Side-chain substitutions in a minibinder for ribosomal protein bL21

We start with a 91-residue minibinder, modelled with two helices and their connecting loop lying against the strands and loops of bacterial large ribosomal subunit protein bL21. Every structure and every statement about binding here comes from computation, with nothing measured.

The target: MYAIIATGGKQYKVSEGDVINIEKLFVEAGEEVTFDDVLAVSKDGKLEVGNPSVGSASVKATVVKQDKAKKVIVYRYKRKSGYHKKNGHRQQYTQVKIEKINA

The starting binder: SEEEELKEIFYKFIRRLLYLIENYEVDEQAFSVYGDIAIALIEQIRNEFPNSKLGKIFVAILNRILEYAREEDEKKLKKELEIVLEIEKQQ

Predicted complex (target, then binder):
């Protein structure tokens, strides 16, 4: 059994017990969060697709941590004539553990 | 009827995919989601409607959708979904 949830403008395939990184939520580590925007649920080989969501479905998760993604630095050769290196940016994310899919 | 049930399931899925493309970020993970949903629906149609000629047509459409999702070709994927929905309106 898995669900497709939407949060922060993105989509995630989740199963119970998964630990995933999602778009930042402003929720303290250790706190519970519920995702009500469930786009699809696969159960017993059958797919239920929402319109726009699966109305009775929800996904409960616990916030594991708030962190930043590992930065990716695009290095360019420096020149004496004023060429500037671009520093990398680290995308903020919220790590959650999927506790229960209620479908 | 069996045919009406199949159409309802299939077109609900097609409308949903188009909604996802239009309303959520279309990134690498989104294409993976579109592909997984297409695979799941192909399996469901084959299991529940194994002898349906219409089911076979819908599976062929879903295989093209899966191909475009794997290619990460948003334009082809969206165009295919729009064409399929236009055919529904003509029925």
């Amino acid at each position: 059994m898995y669900a497709i949830i939407a949060t922060g403008g993105k989509q995630y395939k989740v199963s119970e017990g998964d630990v995933i990184n999602i778009e930042k939520l402003f929720v303290e580590a250790g706190e519970e969060v519920t995702f009500d925007d469930v786009l699809a649920v696969s159960k017993d080989g059958k797919l239920e697709v929402g319109n726009p969501s699966v109305g009775s479905a929800s996904v409960k998760a616990t916030v594991v941590k708030q962190d930043k993604a590992k930065k990716v630095i695009v290095y360019r050769y420096k020149r004496k004539s004023g060429y500037h290196k671009k520093n990398g940016h680290r995308q903020q994310y919220t790590q959650v553990k999927i506790e229960k899919i209620n479908a | 009827s069996e045919e009406e049930e199949l159409k309802e399931i299939f077109y609900k899925f097609i409308r949903r995919l188009l909604y996802l493309i239009e309303n959520y970020e279309v990134d690498e993970q989104a294409f993976s989601v579109y592909g997984d949903i297409a695979i799941a629906l192909i399996e469901q149609i084959r299991n529940e409607f194994p002898n349906s000629k219409l089911g076979k047509i819908f599976v062929a459409i879903l295989n093209r959708i899966l191909e475009y999702a794997r290619e990460e070709d948003e334009k082809k994927l969206k165009k295919e979904l729009e064409i399929v929905l236009e055919i529904e309106k003509q029925q």

On the binder's first helix, F13, R16 and Y19 cover the target's V49 to P52 stretch, and L20 meets target Q11. In the binder's loop, Y24 and E25 sit by target G9. Along the second helix, V33 rests on target I4, I37 and A40 lie against target L47, and D36 and E48 form salt bridges with target K13 and K46, respectively. Each step alters the best design so far, which we call the template, and is compared with it.

1. When A30→N is introduced into the template, predicted binding declines. This second-helix alanine only grazes target Q11, and with asparagine the binder cannot be placed with confidence. A larger, polar group may fit poorly here, though we have no reliable contacts to check that against. We keep alanine.

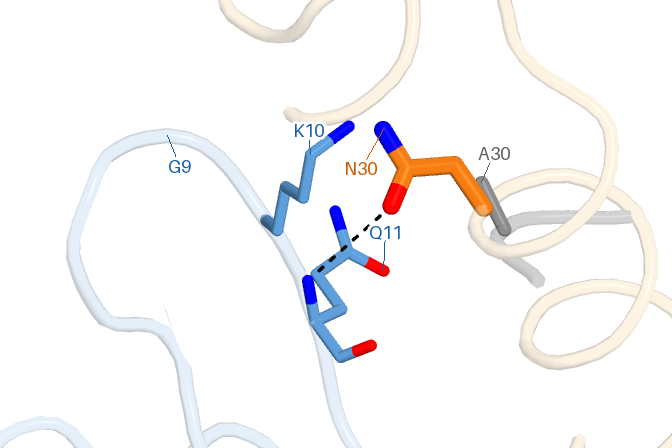
A30→N near target G9, K10 and Q11, with the old side chain in gray, the new one in orange and target residues in blue. These views use one predicted model apiece and draw its polar contacts as dashes; the description keeps to bonds found in a majority of the models.

2. If you make Q29→I in this binder, predicted binding stays about level. The glutamine, early in the second helix, leans on target Y12, whereas isoleucine just brushes target Q11. The contact with Y12 seems to count for little in this template, which stays as it is.

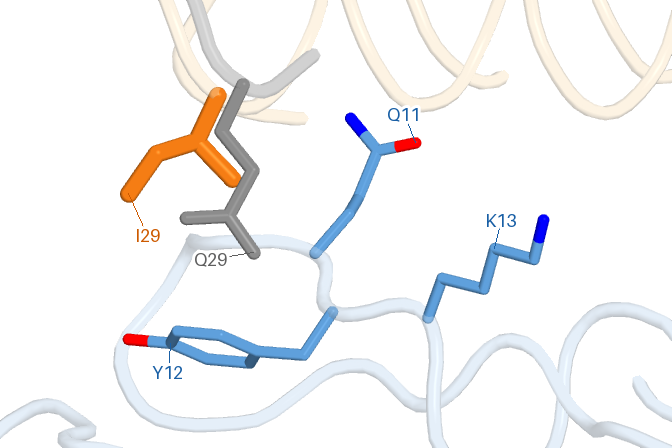
Q29→I beside target Q11, Y12 and K13.

3. Here D27→E and D36→N together lower predicted binding. In the template, loop residue D27 skims target K10, while D36 pairs with target K13. The variant has no dependable pose. Removing the charge from that salt bridge is a plausible cause, but lengthening the loop's acid could also matter. Neither substitution goes forward.

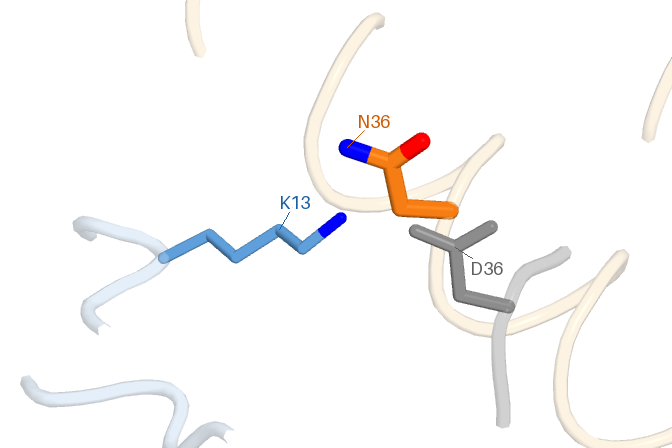
D36→N with target K13.

4. The L20→M mutant should bind the target far more avidly than the template. Leucine on the first helix lies against target Q11; methionine, longer and more flexible, reaches the hydrophobic target L39. Elsewhere, binder K12 meets target V49, binder Q44 meets target K46, and binder D36 gains a backbone hydrogen bond with target Y2. A better hydrophobic fit may help both helices settle. This becomes the template.

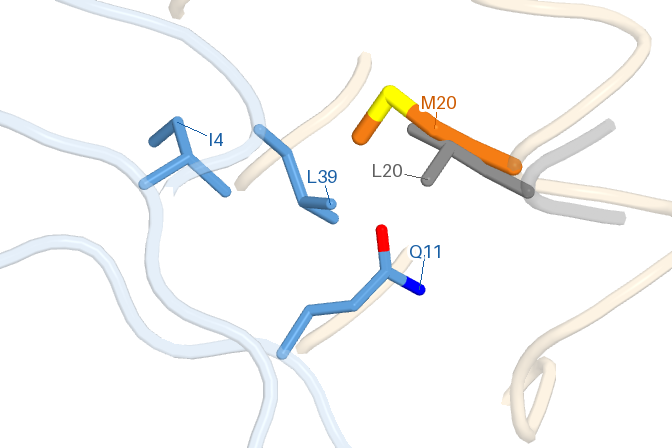
L20→M among target I4, Q11 and L39.

5. When I37→L goes into the template, predicted binding improves. Both side chains reach from the second helix to target I4 and L47, while binder R16 loses its contact with target L39, so the contacts alone do not explain the gain. Leucine generally suits a helix better than isoleucine, which branches next to the backbone, and that may help. We carry it forward.

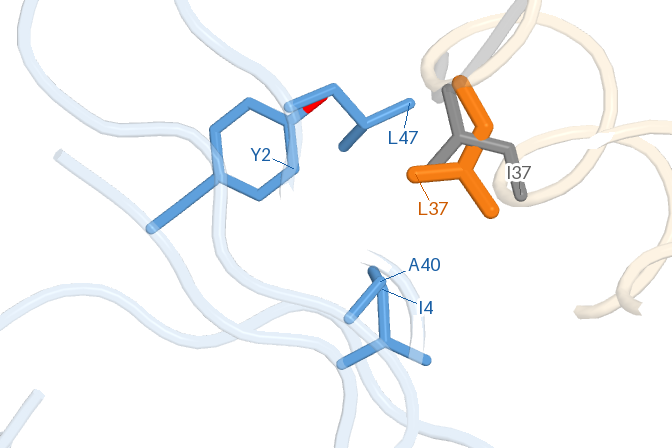
I37→L with target Y2, I4, A40 and L47.

6. If you make F13→R, predicted binding goes down sharply. In this template the first-helix phenylalanine rests on target L47, whereas arginine lies against target V49. Binder K12 loses target V49, binder M20 loses target L39, and binder Q29 loses a hydrogen bond to the backbone of target Q11. Putting a charge on this hydrophobic patch apparently unsettles much of the interface. Phenylalanine stays.

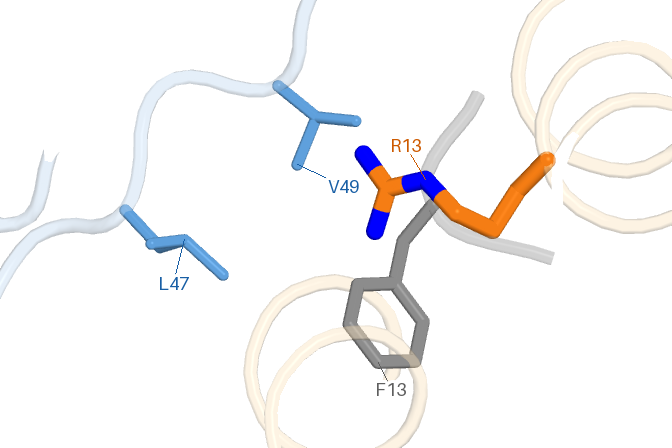
F13→R beside target L47 and V49.

7. Here Y24→V and E25→D, both in the loop, keep predicted binding roughly steady. Tyrosine spreads over target A6, G9, Q11 and L39, while the smaller valine meets K10 and Q11. Aspartate preserves the backbone-to-backbone hydrogen bond with target G9 and forms a salt bridge with target K10, as binder D27 now does too. Binder R16 also contacts target L39 and hydrogen-bonds to its backbone. These gains may offset the missing ring. The template is unchanged.

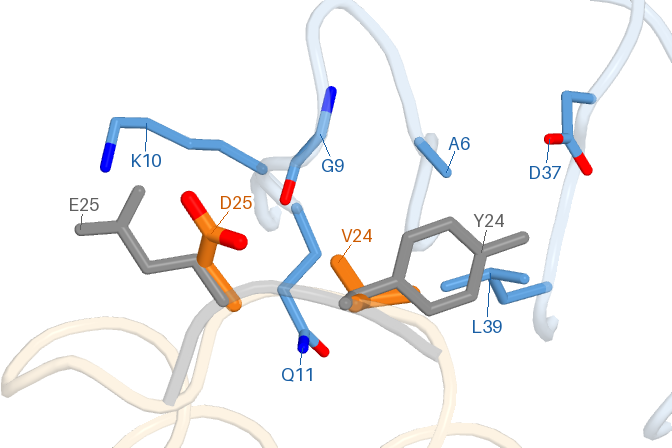
Y24→V and E25→D with target A6, G9, K10, Q11 and L39.

8. The Y34→R mutant is expected to bind far less avidly than the template. This second-helix tyrosine has only a glancing contact with target Q11, and arginine makes no lasting contact with the target, which hardly accounts for so large a loss. Perhaps the ring supports the binder's own fold. We keep tyrosine.

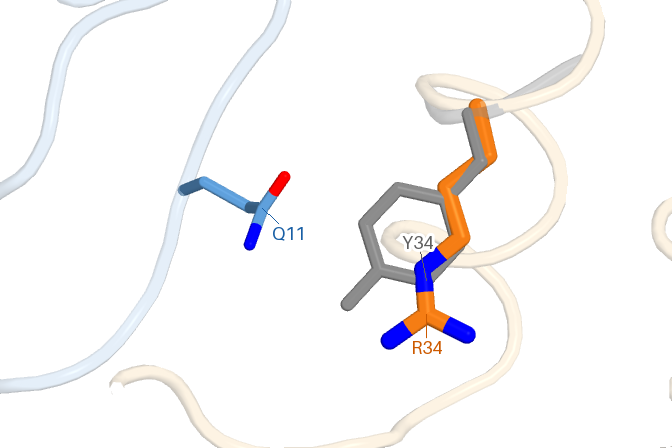
Y34→R near target Q11.

9. When K12→F and V33→I are introduced together, predicted binding improves. On the first helix, phenylalanine gives up lysine's hydrogen bond to the backbone of target V49, but stays against that residue and extends to target N51. On the second, isoleucine keeps valine's contact with target I4 and adds target Q11 and Y12. Broader nonpolar packing may be the reason, though we cannot divide the credit. Both enter the template.

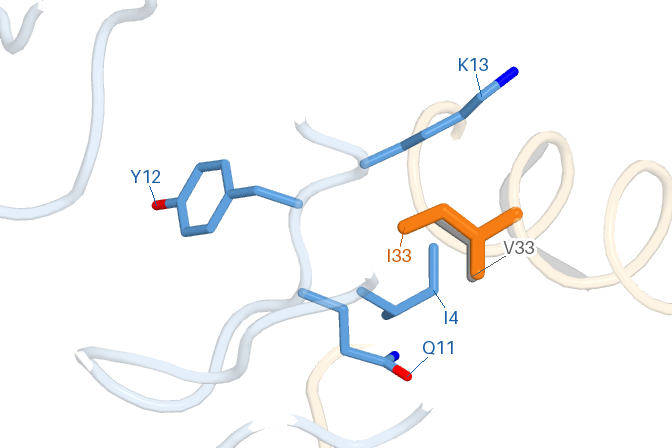
V33→I with target I4, Q11, Y12 and K13.

10. If you make Y24→K and E48→W in this binder, predicted binding drops steeply. Beforehand, the loop tyrosine covers target A6, G9, Q11 and L39, and the second-helix glutamate pairs with target K46. Afterward, no trustworthy arrangement of the complex emerges. Trading the ring for a positive charge near target K10 could be costly, as could losing the salt bridge. We take neither substitution.

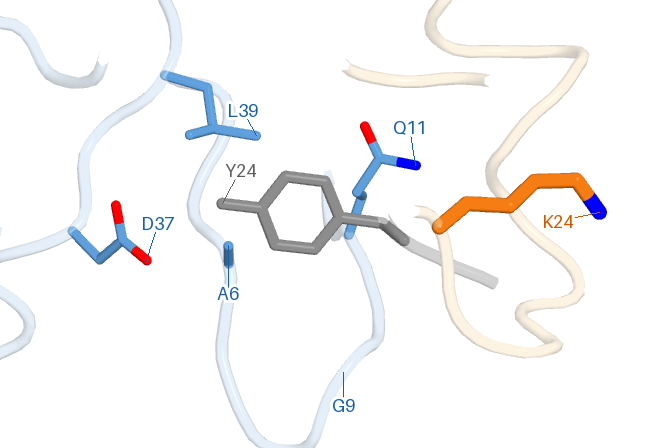
Y24→K, with the variant laid onto the template's pose, near target A6, G9, Q11 and L39.

11. Here L37→K greatly lowers predicted binding. Leucine sits against target I4 and L47, and with lysine the binder's placement becomes uncertain. Isoleucine and leucine are both accommodated at this position, so the likely problem is burying a charge against hydrophobic strand residues. Leucine remains.

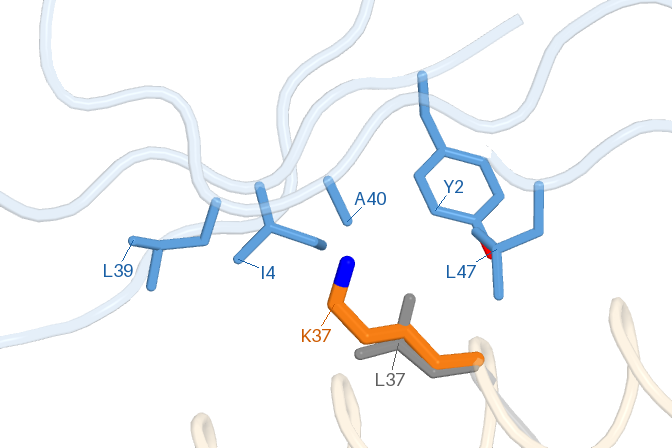
L37→K, with the variant overlaid on the template's pose, among target Y2, I4, L39, A40 and L47.

12. The A40→L mutant is predicted to bind much less avidly than the template. The second-helix alanine touches target L47, and leucine adds target Y2 and S42. Binder Y24 gains a hydrogen bond to target D37 and binder Y34 settles against target Q11, but binder D36 loses its backbone hydrogen bond with target Y2. So more contact need not mean a better fit: the extra bulk may push the helix out of its preferred position. Alanine stays.

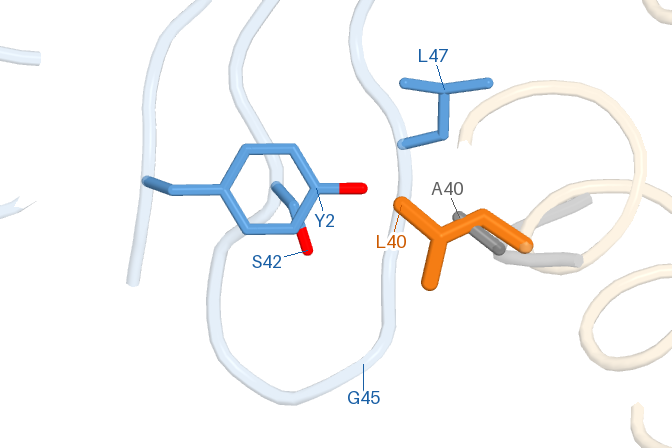
A40→L beside target Y2, S42, G45 and L47.

13. When E48→D is introduced into the template, predicted binding holds about steady. Either acid forms a salt bridge from the second helix to target K46. The flexible lysine can presumably adjust to a shorter partner with the same charge. We continue with glutamate.

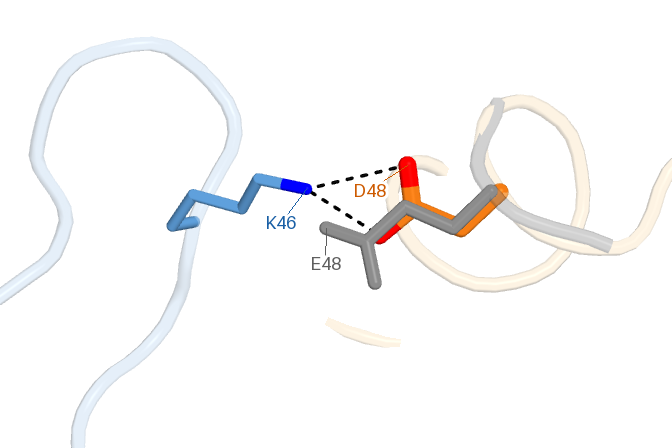
E48→D with target K46.

14. If you make M20→V, predicted binding goes down. Methionine lies against target L39, while valine scarcely reaches either that residue or target Q11. Taken with the earlier leucine, this suggests that being hydrophobic is not enough at this first-helix position, and that methionine's reach matters. It stays in the template.

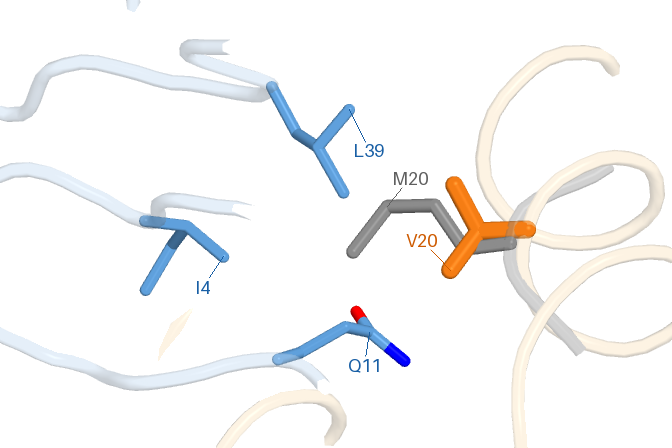
M20→V among target I4, Q11 and L39.

15. Here F13→W lowers predicted binding. Phenylalanine is seated on target L47, but tryptophan, despite its size, makes only faint contact with target L47 and V49. Since arginine also fares poorly, this first-helix site seems to select for shape as well as nonpolar character. We keep phenylalanine.

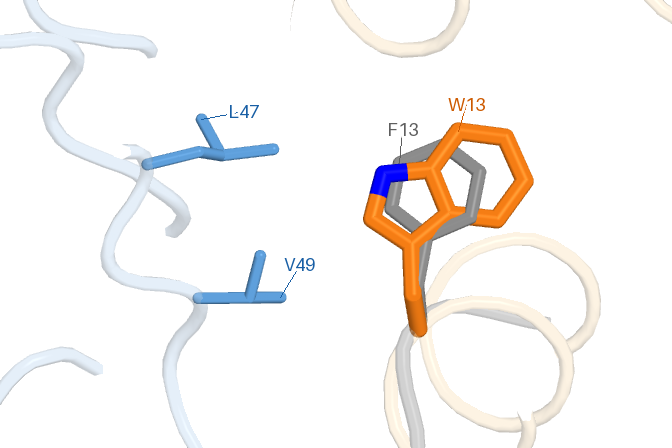
F13→W beside target L47 and V49.

16. The D27→A mutant should, by prediction, bind far less avidly than the template. Neither loop residue does much directly: aspartate grazes target K10, and alanine grazes target Q11. Yet binder Y19 comes off target P52, and binder Q29 loses both target Y12 and its hydrogen bond to the backbone of target Q11. An aspartate just ahead of a helix often caps it, so this one may hold the second helix in position. We retain it.

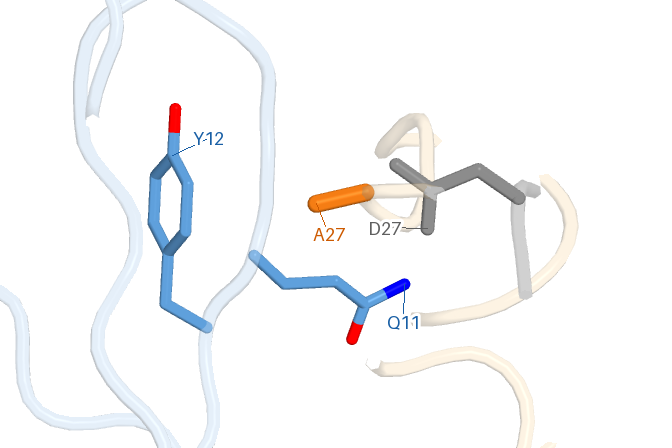
D27→A, with the old binder laid onto the new pose, near target Q11 and Y12.

17. When R16→S is introduced, predicted binding is about unchanged. Arginine on the first helix lies along target V49 and P52 and hydrogen-bonds to the backbone of target G50. Serine loses P52 but preserves the other interactions, and binder F12 gains contact with target G50. The long, charged side chain therefore looks dispensable here. With no clear gain, the template stands.

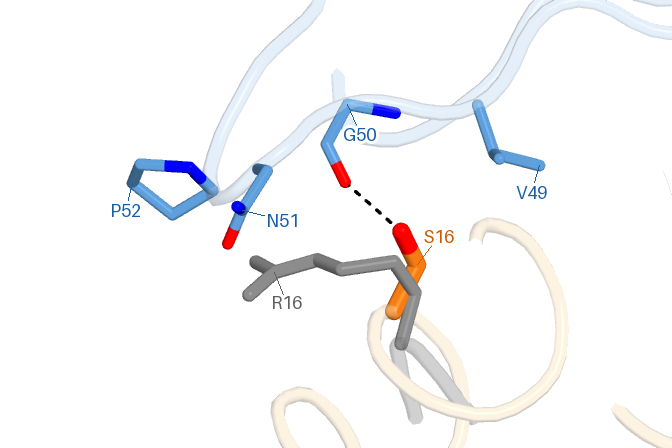
R16→S with target V49, G50, N51 and P52.

The best design of the series carries L20→M, I37→L, K12→F and V33→I. It is predicted to bind far better than the starting design, and its interface is modelled with confidence.

Its sequence: SEEEELKEIFYFFIRRLLYMIENYEVDEQAFSIYGDLAIALIEQIRNEFPNSKLGKIFVAILNRILEYAREEDEKKLKKELEIVLEIEKQQ

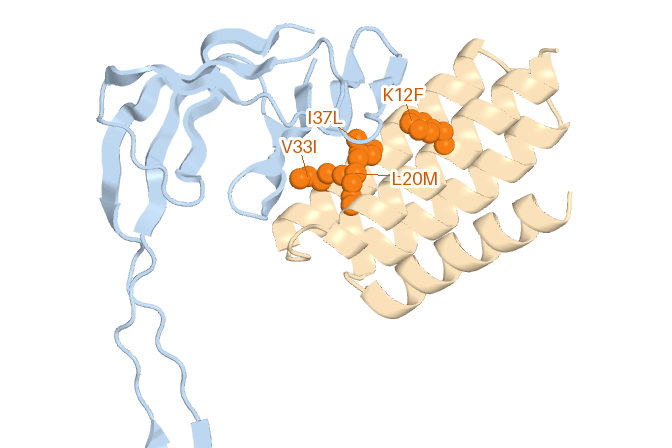
The whole final complex, with the target in pale blue, the binder in pale orange and side chains that differ from the start as orange spheres.

So what does this target want? The predictions favor well-fitted hydrophobic side chains against its strands: a long, flexible methionine at binder position 20 for target L39, phenylalanine at 13 for target L47, leucine at 37 for target I4 and L47, and a small alanine at 40. Binder F12 and I33 are favored as a pair, extending the packing toward target N51, Q11 and Y12.

Around that core, the favored design has a backbone hydrogen bond from binder position 25 to target G9, and acids at 36 and 48 facing target K13 and K46. Either acid serves at 48, while the case for 36 rests on a double substitution. The predictions also favor keeping binder D27, A30 and Y34, however little they touch the target. There is some freedom at binder positions 16 and 29, and at 24 and 25 when valine and aspartate come together. What the predictions advise against is a positive charge at binder position 13, 34 or 37, extra bulk at 13 or 40, and a shorter, branched side chain at 20.